# Side-chain chemistry of a minibinder against an abasic site processing protein

A surface that mixes aromatic rings with lysines and arginines poses a chemical problem: a binder must cover the nonpolar groups without depriving nearby charges of water or a partner. The site studied here, on the abasic site processing protein of Bacilli, was such a surface, formed largely of loops. All structures and binding outcomes below were computed, and none came from an experiment.

Target sequence: MCGRYTLLADELAIKEAFGIQQSLDLYEPSYNIAPGQKVLSIIHDGRQLHAGYMKWGLVPSWAQDPKIGYKMINARSETAHEKPSFKRLLSSKRCLIIADSFYEWKKEVDKKQPMRIYPENKKVFAFAGLWDKWQGDNNPLFTCTILTKQANQDMEELHHRMPIILPKDREEEWIDPKSYSSEDWKHWLDDIDQDKLVHYPVSTHVNNAKNNDEKCILPIV

Starting binder, a two-helix protein of 66 residues: NMDDDELLEEMIDFLPDMIEWYNERMEELRDRGGSDEEIKEHEREFRAAYRLLMRLIEEVKRRRRQ

This is the structural model for those sequences.
């Protein structure tokens, strides 16, 4: 599962990369973004791009208590169009989830080795995401999940799943409010040319989600 | 608005995903040396979510029979 990532780019780099005009006053870089945190995301609201923060962990709109949504942090792109929980979101509630690398734990003989993974030719990128609004009494909760797929050859030695990272020229269409069927979106996702991913080992410092400093990304020998 | 048949279908479909997420997270915690406290907290959170979902499922089933 994709369960940890980074966003270290400065605000200007993010705004230029995604064409964002609004100020990102609440933005703080993080070396160790974890499930349940508020994460930087972008939607198209029908008029313009909107950058905001969503809780990473989808809460279904039918839930009486947000605890039911128990950190649903990934959705499988292969089946999202068939699942009632994701089918509606695939049609109308797509988002970009902004990142510059992610972590996975590579199985080795006696341990799991954390690896930092990123597209070779990009400094900042977007995961394909789905979002929903859970209506609370006074304060609506916006939540999101990252779409995943079966790992490609760049990732298969690390983990059997990978997040969907959108090519730059496909980001606008993904969040365009125009509606395709959920089956059309499944085929659209299958047709993405994935960027080449590269990776390097990091220390187990990243294993604790409370550690949020440069040691998380420091290469080891 | 979702009728009770559609709602029940979504809730039942959600249960396997919740269980899969719980198991994947538990495996991750064990693999990265999660503390006993982290493991117990994860288990408590899952049990609470599972109980809430099952109560809601039973409530909707009862409504459908009426």
């Amino acid at each position: 599962m994709c369960g940890r990532y980074t966003l270290l780019a400065d605000e200007l780099a993010i705004k230029e990369a995604f064409g964002i005009q609004q100020s990102l006053d609440l933005y703080e870089p993080s070396y160790n973004i974890a499930p349940g945190q508020k994460v930087l995301s972008i939607i198209h609201d029908g008029r313009q791009l909107h950058a905001g923060y969503m809780k990473w962990g989808l809460v279904p709109s039918w839930a009486q208590d947000p605890k039911i949504g128990y950190k649903m942090i990934n959705a499988r792109s292969e089946t999202a169009h068939e699942k009632p929980s994701f089918k509606r979101l695939l049609s109308s509630k797509r988002c970009l989830i902004i990142a510059d690398s992610f972590y996975e734990w590579k199985k080795e003989v006696d341990k799991k080795q954390p690896m930092r993974i990123y597209p070779e030719n990009k400094k900042v990128f977007a995961f394909a995401g789905l979002w929903d609004k859970w209506q609370g009494d006074n304060n609506p909760l916006f939540t999101c999940t990252i779409l995943t797929k079966q790992a490609n050859q760049d990732m298969e030695e690390l983990h059997h799943r990978m997040p969907i990272i959108l090519p730059k020229d496909r980001e606008e269409e993904w969040i365009d409010p125009k509606s395709y069927s959920s089956e059309d979106w499944k085929h659209w996702l299958d047709d993405i040319d994935q960027d080449k991913l590269v990776h390097y080992p990091v220390s187990t410092h990243v294993n604790n989600a409370k550690n949020n400093d440069e040691k998380c990304i420091l290469p080891i020998v | 608005n979702m009728d009770d048949d559609e709602l029940l279908e979504e809730m039942i479909d959600f249960l396997p995903d919740m269980i899969e997420w719980y198991n994947e997270r538990m495996e991750e915690l064990r693999d990265r040396g999660g503390s006993d406290e982290e493991i117990k907290e994860h288990e408590r959170e899952f049990r609470a979510a599972y109980r809430l979902l099952m109560r809601l499922i039973e409530e909707v089933k009862r409504r459908r029979r009426q």

Each design was made from and compared with the baseline, the best design up to that point. Replaced residues always belonged to the binder, and their contact partners to the target.

## 1. Phe14 to Trp

Phe14, on the first helix, lay against target Pro60, Trp62, Ile68, Gly69 and Met72. Its replacement by Trp was predicted to be beneficial and entered the baseline. The larger ring also reached Leu58, Ser85 and Phe86 and hydrogen-bonded to the Ile68 backbone, probably filling this hydrophobic pocket more completely.

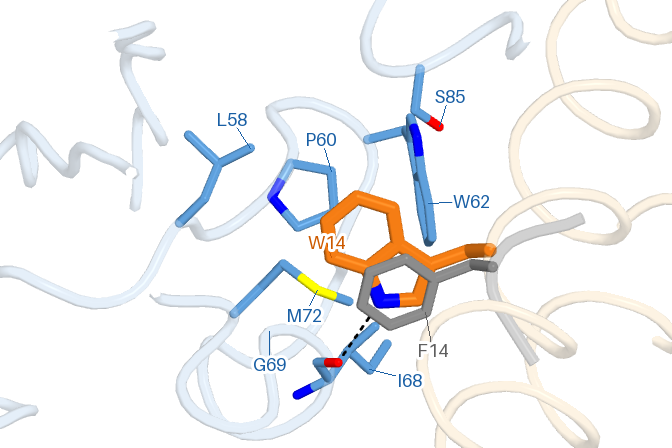
Phe14 (gray) to Trp (orange), with target residues including Pro60, Trp62 and Met72 (blue). These views use one predicted model apiece and draw its polar contacts as dashes; the discussion ignores those that don't recur across predictions.

## 2. Glu28 to Leu, Leu53 to Arg, Glu59 to Asp

Glu28 touched target Met1, while on the second helix Leu53 met Trp62 and Glu59 grazed Gln64. The replacements were predicted to be very damaging, and the binder could not be placed reliably. A charge at the nonpolar Leu53 contact was one possible cause.

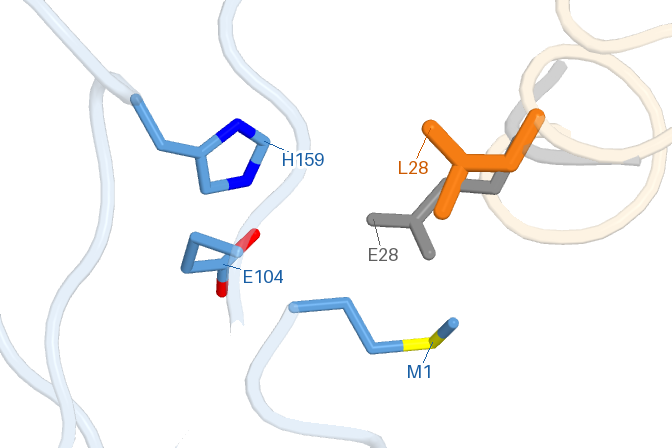
Glu28 to Leu, overlaid on the baseline pose near target Met1, Glu104 and His159.

## 3. Asp13 to Trp, Trp14 to Arg, Leu52 to Lys

Asp13 formed a salt bridge with target Lys83, Trp14 occupied the pocket, and Leu52 touched Asp65, Lys67 and Ile68. The modelled interaction became much weaker. Lys52 paired with Asp65, but Trp13 lost the salt bridge and Arg14 reached less of the pocket, losses that probably outweighed the gain.

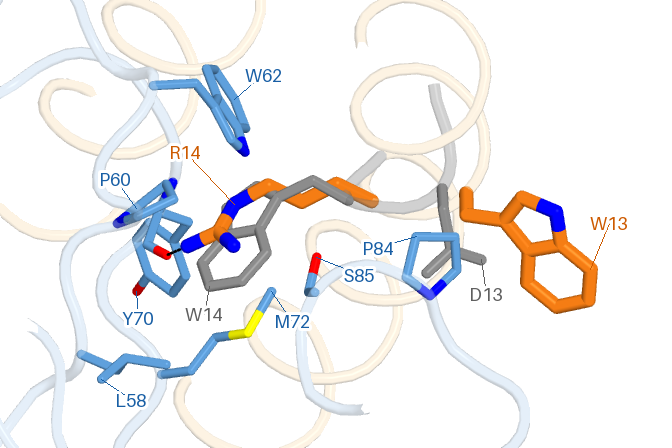
Trp14 to Arg and Asp13 to Trp, near target Trp62, Met72 and Pro84.

## 4. Glu10 to Trp, Asp13 to Ile, Tyr22 to Val

Glu10 hydrogen-bonded to target Trp62 and paired with Arg88, Asp13 paired with Lys83, and Tyr22 rested against Tyr70. This design was far inferior by the score and had no dependable binding geometry. The three first-helix replacements could not be judged separately.

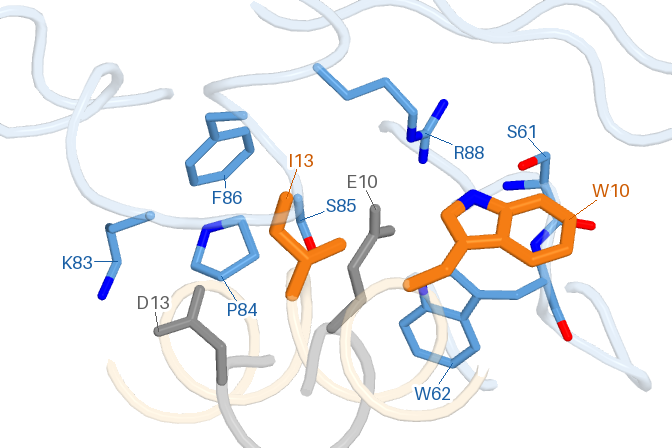
Glu10 to Trp and Asp13 to Ile, overlaid on the baseline pose near target Trp62, Lys83 and Arg88.

## 5. Trp14 to Phe, Asp17 to Leu, Glu28 to Phe

Trp14 filled the pocket, Asp17 paired with target Lys83, and Glu28 touched Met1. The combination was predicted to be neutral and was not kept. Leu17 met Met72 and Phe86, and Phe28 reached Trp105, perhaps compensating for the smaller ring at position 14.

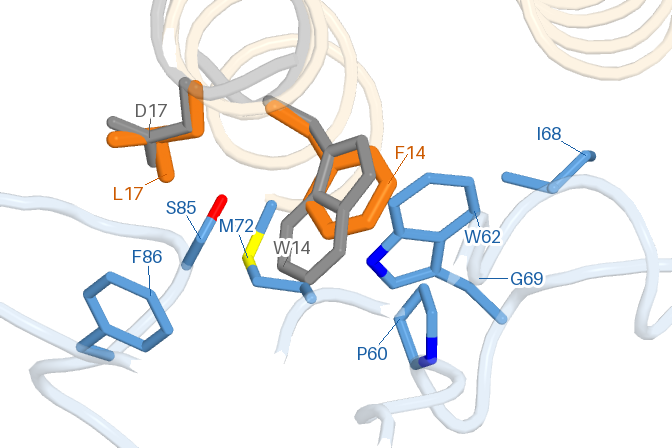
Trp14 to Phe and Asp17 to Leu, near target Trp62, Met72 and Phe86.

## 6. Glu10 to Ser, Tyr22 to Ile

Glu10 contacted target Trp62, Pro84, Ser85 and Arg88, and Tyr22 adjoined Tyr70. Replacing both was predicted to be strongly deleterious, leaving the binder's position uncertain. As in design 4, a branched aliphatic residue had displaced the ring at position 22, although either replacement could have been responsible.

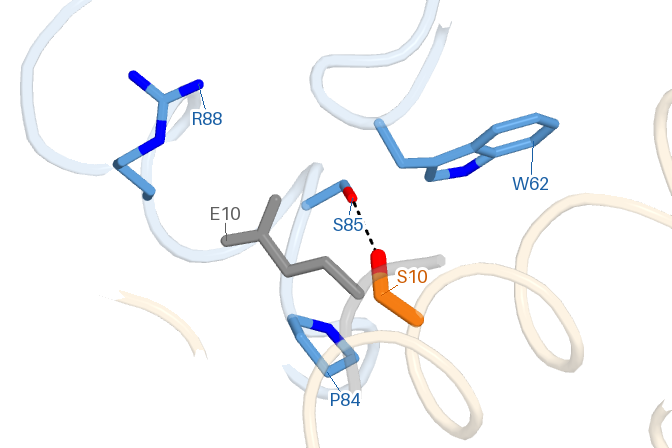
Glu10 to Ser, near target Trp62, Ser85 and Arg88.

## 7. Asp17 to Leu, Glu20 to Trp

Asp17 and Glu20 formed salt bridges with target Lys83 and Arg76, respectively. The modelled interaction weakened sharply, and no credible complex emerged. Since Leu17 had appeared in a neutral combination, the likelier cause was Trp20 or the loss of both acids together.

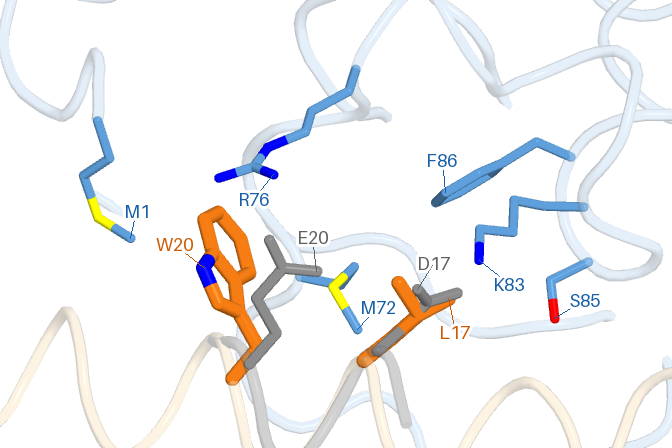
Asp17 to Leu and Glu20 to Trp, near target Arg76 and Lys83.

## 8. Tyr22 to Leu

Tyr22, which leaned on target Tyr70, was replaced alone. Leu was predicted to be very harmful and gave no reliable pose. This suggested that a ring mattered here, and that its loss might have sufficed to explain designs 4 and 6.

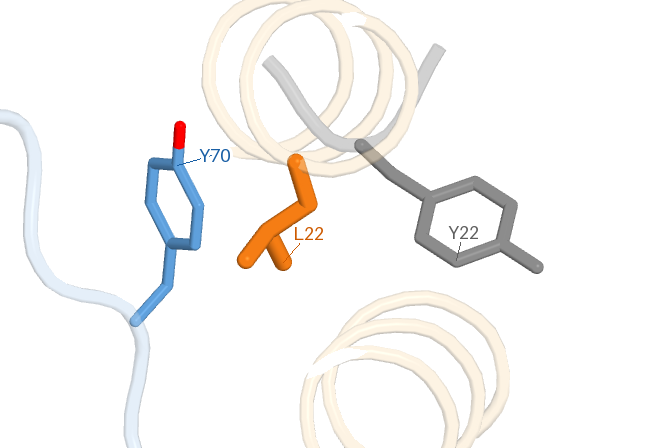
Tyr22 to Leu, beside target Tyr70.

## 9. Glu45 to Leu

Glu45, on the second helix, touched target Tyr70 and paired with Lys71. With Leu, the design was far inferior by the score and its placement was unresolved. The lysine probably favored an acidic neighbor.

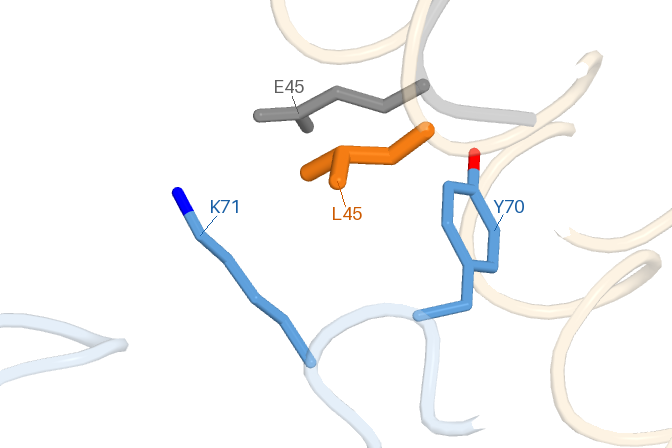
Glu45 to Leu, overlaid on the baseline pose near target Tyr70 and Lys71.

## 10. Glu9 to Phe, Trp21 to Asn, Ala49 to Arg

Glu9 touched target Pro84, Trp21 met Met1, Met72 and Asn74, and Ala49 sat against Tyr70. The set was predicted to be highly damaging. Phe9 kept its contact, and Asn21 and Arg49 hydrogen-bonded to the target backbone, but Arg49 also approached Lys71, where repulsion may have contributed.

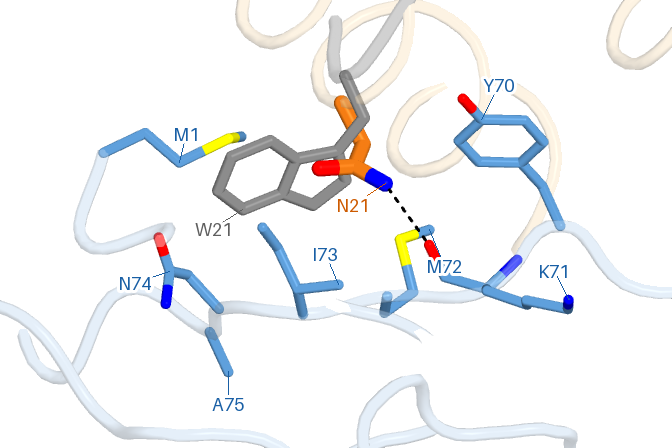
Trp21 to Asn, near target Met1, Lys71 and Met72.

## 11. Leu7 to Tyr

Leu7, early in the first helix, rested on target Trp62. Tyr made the modelled interaction much weaker. It still touched Trp62, so the contacts did not explain the result.

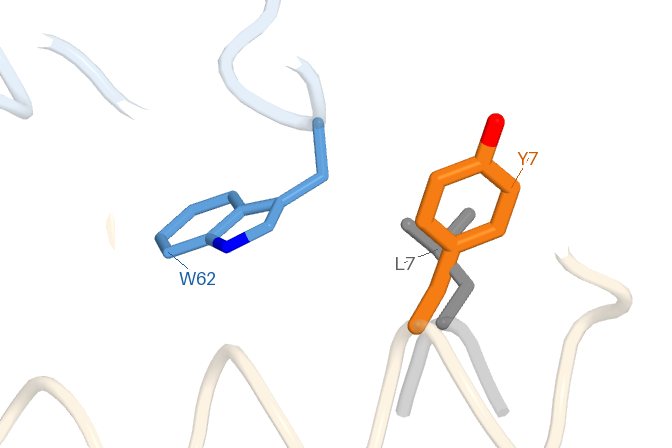
Leu7 to Tyr, beside target Trp62.

## 12. Leu56 to Gln

Leu56, on the second helix, lay against target Trp62 and Gln64. Gln was predicted to be advantageous and was carried forward. It hydrogen-bonded to the backbone of both residues, probably satisfying polar loop groups that leucine could only cover.

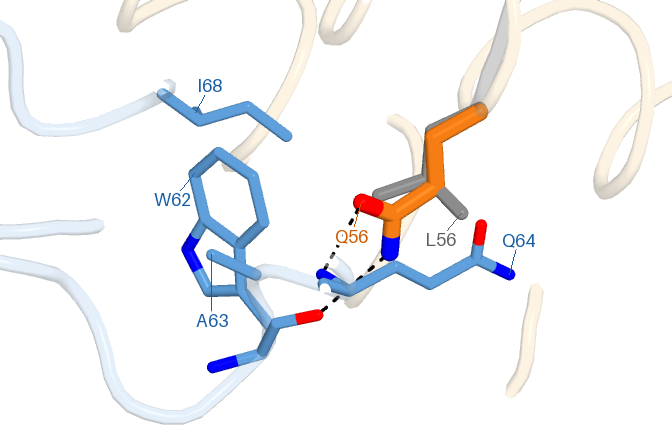
Leu56 to Gln, near target Trp62, Ala63 and Gln64.

## 13. Glu24 to Lys

Glu24, on the first helix, formed a salt bridge with target Arg76. The charge reversal was predicted to be tolerated, and the baseline stood. Lys24 now sat near a like charge, so the original pairing apparently contributed little.

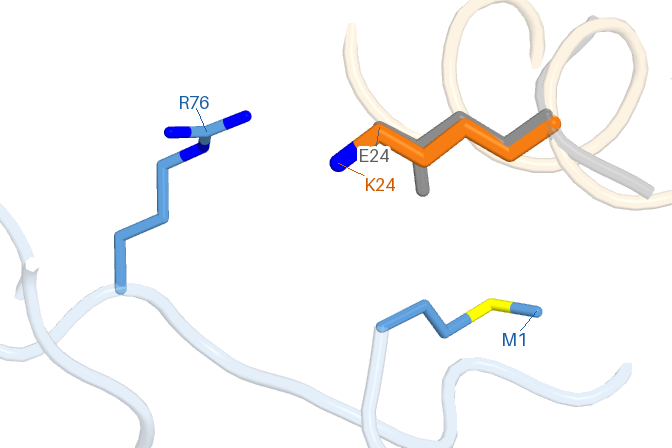
Glu24 to Lys, near target Met1 and Arg76.

## 14. Glu24 to Phe

The same partner of target Arg76 was next replaced by Phe. The design was about level by the score and was not adopted. Phe24 traded the salt bridge for contact with Met1, again suggesting a permissive position.

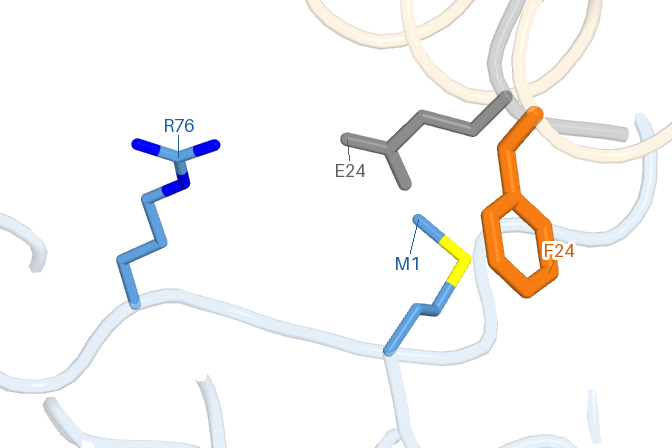
Glu24 to Phe, near target Met1 and Arg76.

## 15. Tyr22 to His

Tyr22 still adjoined target Tyr70. His was predicted to be harmless, though the baseline kept Tyr. The imidazole preserved the contact and added a hydrogen bond, supporting the inference that a flat ring suited this position.

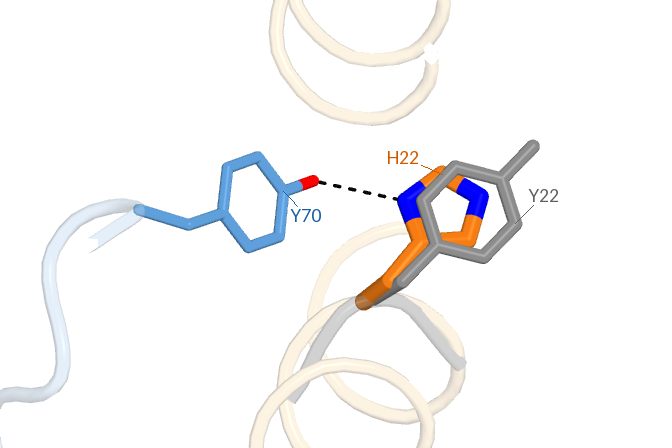
Tyr22 to His, beside target Tyr70.

## 16. Trp14 to Lys, Met18 to Trp, Glu28 to Tyr

Trp14 filled the pocket, Met18 touched target Tyr70, and Glu28 brushed Met1 and Trp105. Together the replacements were predicted to be severely deleterious. Trp18 and Tyr28 gained contacts, but Lys14 lacked those with Leu58, Phe86 and the Ile68 backbone. As in design 3, a charge in the pocket was a plausible cause.

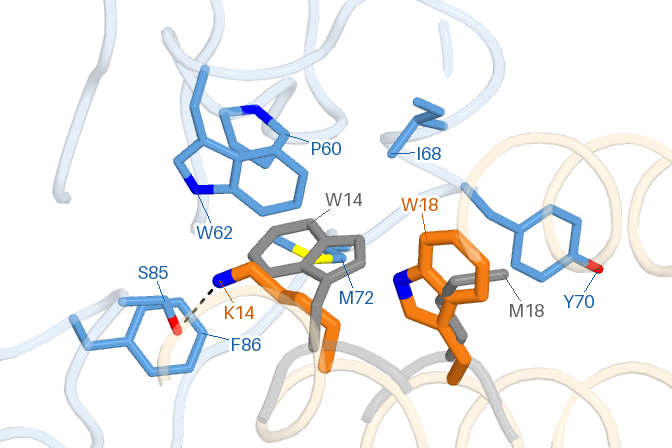
Trp14 to Lys and Met18 to Trp, near target Trp62, Tyr70 and Met72.

## 17. Trp21 to Ala, His42 to Asp

In this baseline, Trp21 touched target Met1, Tyr70, Lys71 and Ile73, while His42, on the second helix, hydrogen-bonded to Tyr70. The design was superior by the score and became the baseline. Ala21 retained contact with Tyr70, and Asp42 kept the hydrogen bond while pairing with Lys71. The new salt bridge, reduced crowding or both may have helped.

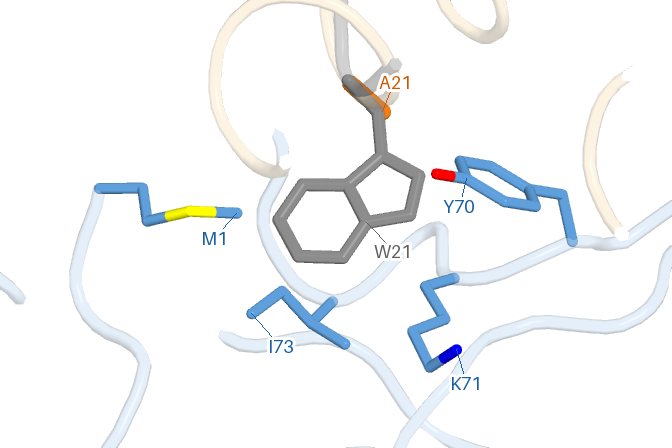
Trp21 to Ala, near target Met1, Tyr70 and Lys71.

## 18. Glu10 to Thr, Arg25 to Ser, Arg32 to Val

Glu10 engaged target Trp62, Pro84 and Arg88, Arg25 skimmed residues including Lys71, and Arg32 touched Trp105 and Asn207 close to Arg4. The modelled interaction grew stronger, and all three replacements were kept. Thr10 lay against Trp62, Pro84 and Ser85, Ser25 hydrogen-bonded to Lys71, and Val32 still met Trp105 and Asn207. Binder Glu28 gained a salt bridge with target Arg4. Removing positive charge near a basic surface probably helped, although no replacement was isolated.

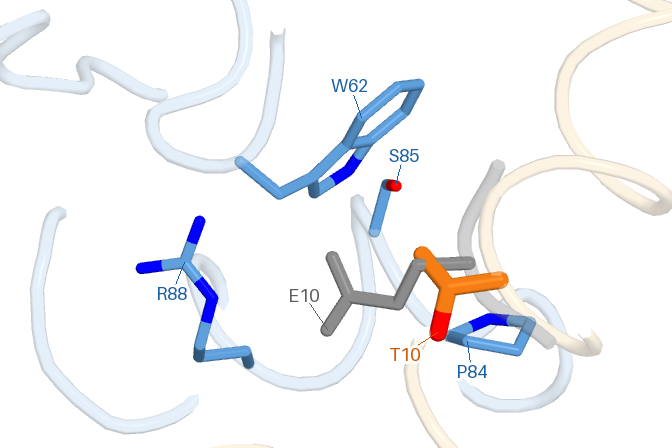
Glu10 to Thr, near target Trp62, Pro84 and Ser85.

## What the predictions favored

Design 18 was the best overall, far superior to the starting binder by the score, with a confidently predicted interface. It carried the replacements Thr10, Trp14, Ala21, Ser25, Val32, Asp42 and Gln56.

Final sequence: NMDDDELLETMIDWLPDMIEAYNESMEELRDVGGSDEEIKEDEREFRAAYRLLMRQIEEVKRRRRQ

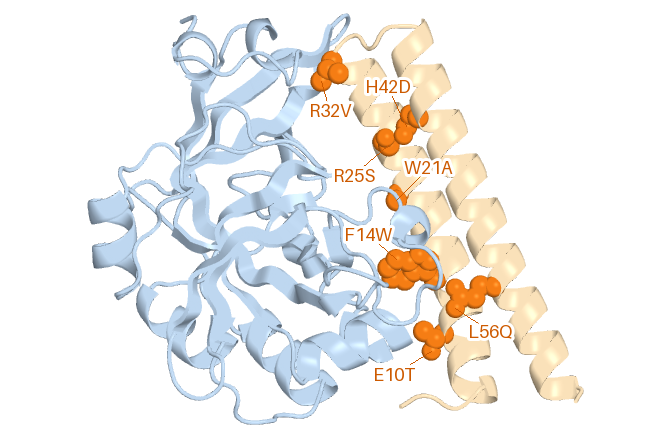
The final complex, with the target pale blue, the binder pale orange and the changed side chains as orange spheres.

The predictions favored Trp at binder position 14, in the pocket beside target Trp62, a Tyr or His ring at 22 against target Tyr70, and Gln at 56 to hydrogen-bond to the loop backbone. Leu7 and Glu45 were also worth preserving. Combined replacements gave less direct support to acids at 13, 20 and 42, facing target Lys83, Arg76 and Lys71, and to small uncharged residues at 10, 21, 25 and 32. Position 24 accepted varied chemistry.

The predictions disfavored aliphatic residues at 22, Tyr at 7 and Leu at 45. Positive charge at 14, 49 or 53 also appeared best avoided, although it was tried only alongside other replacements.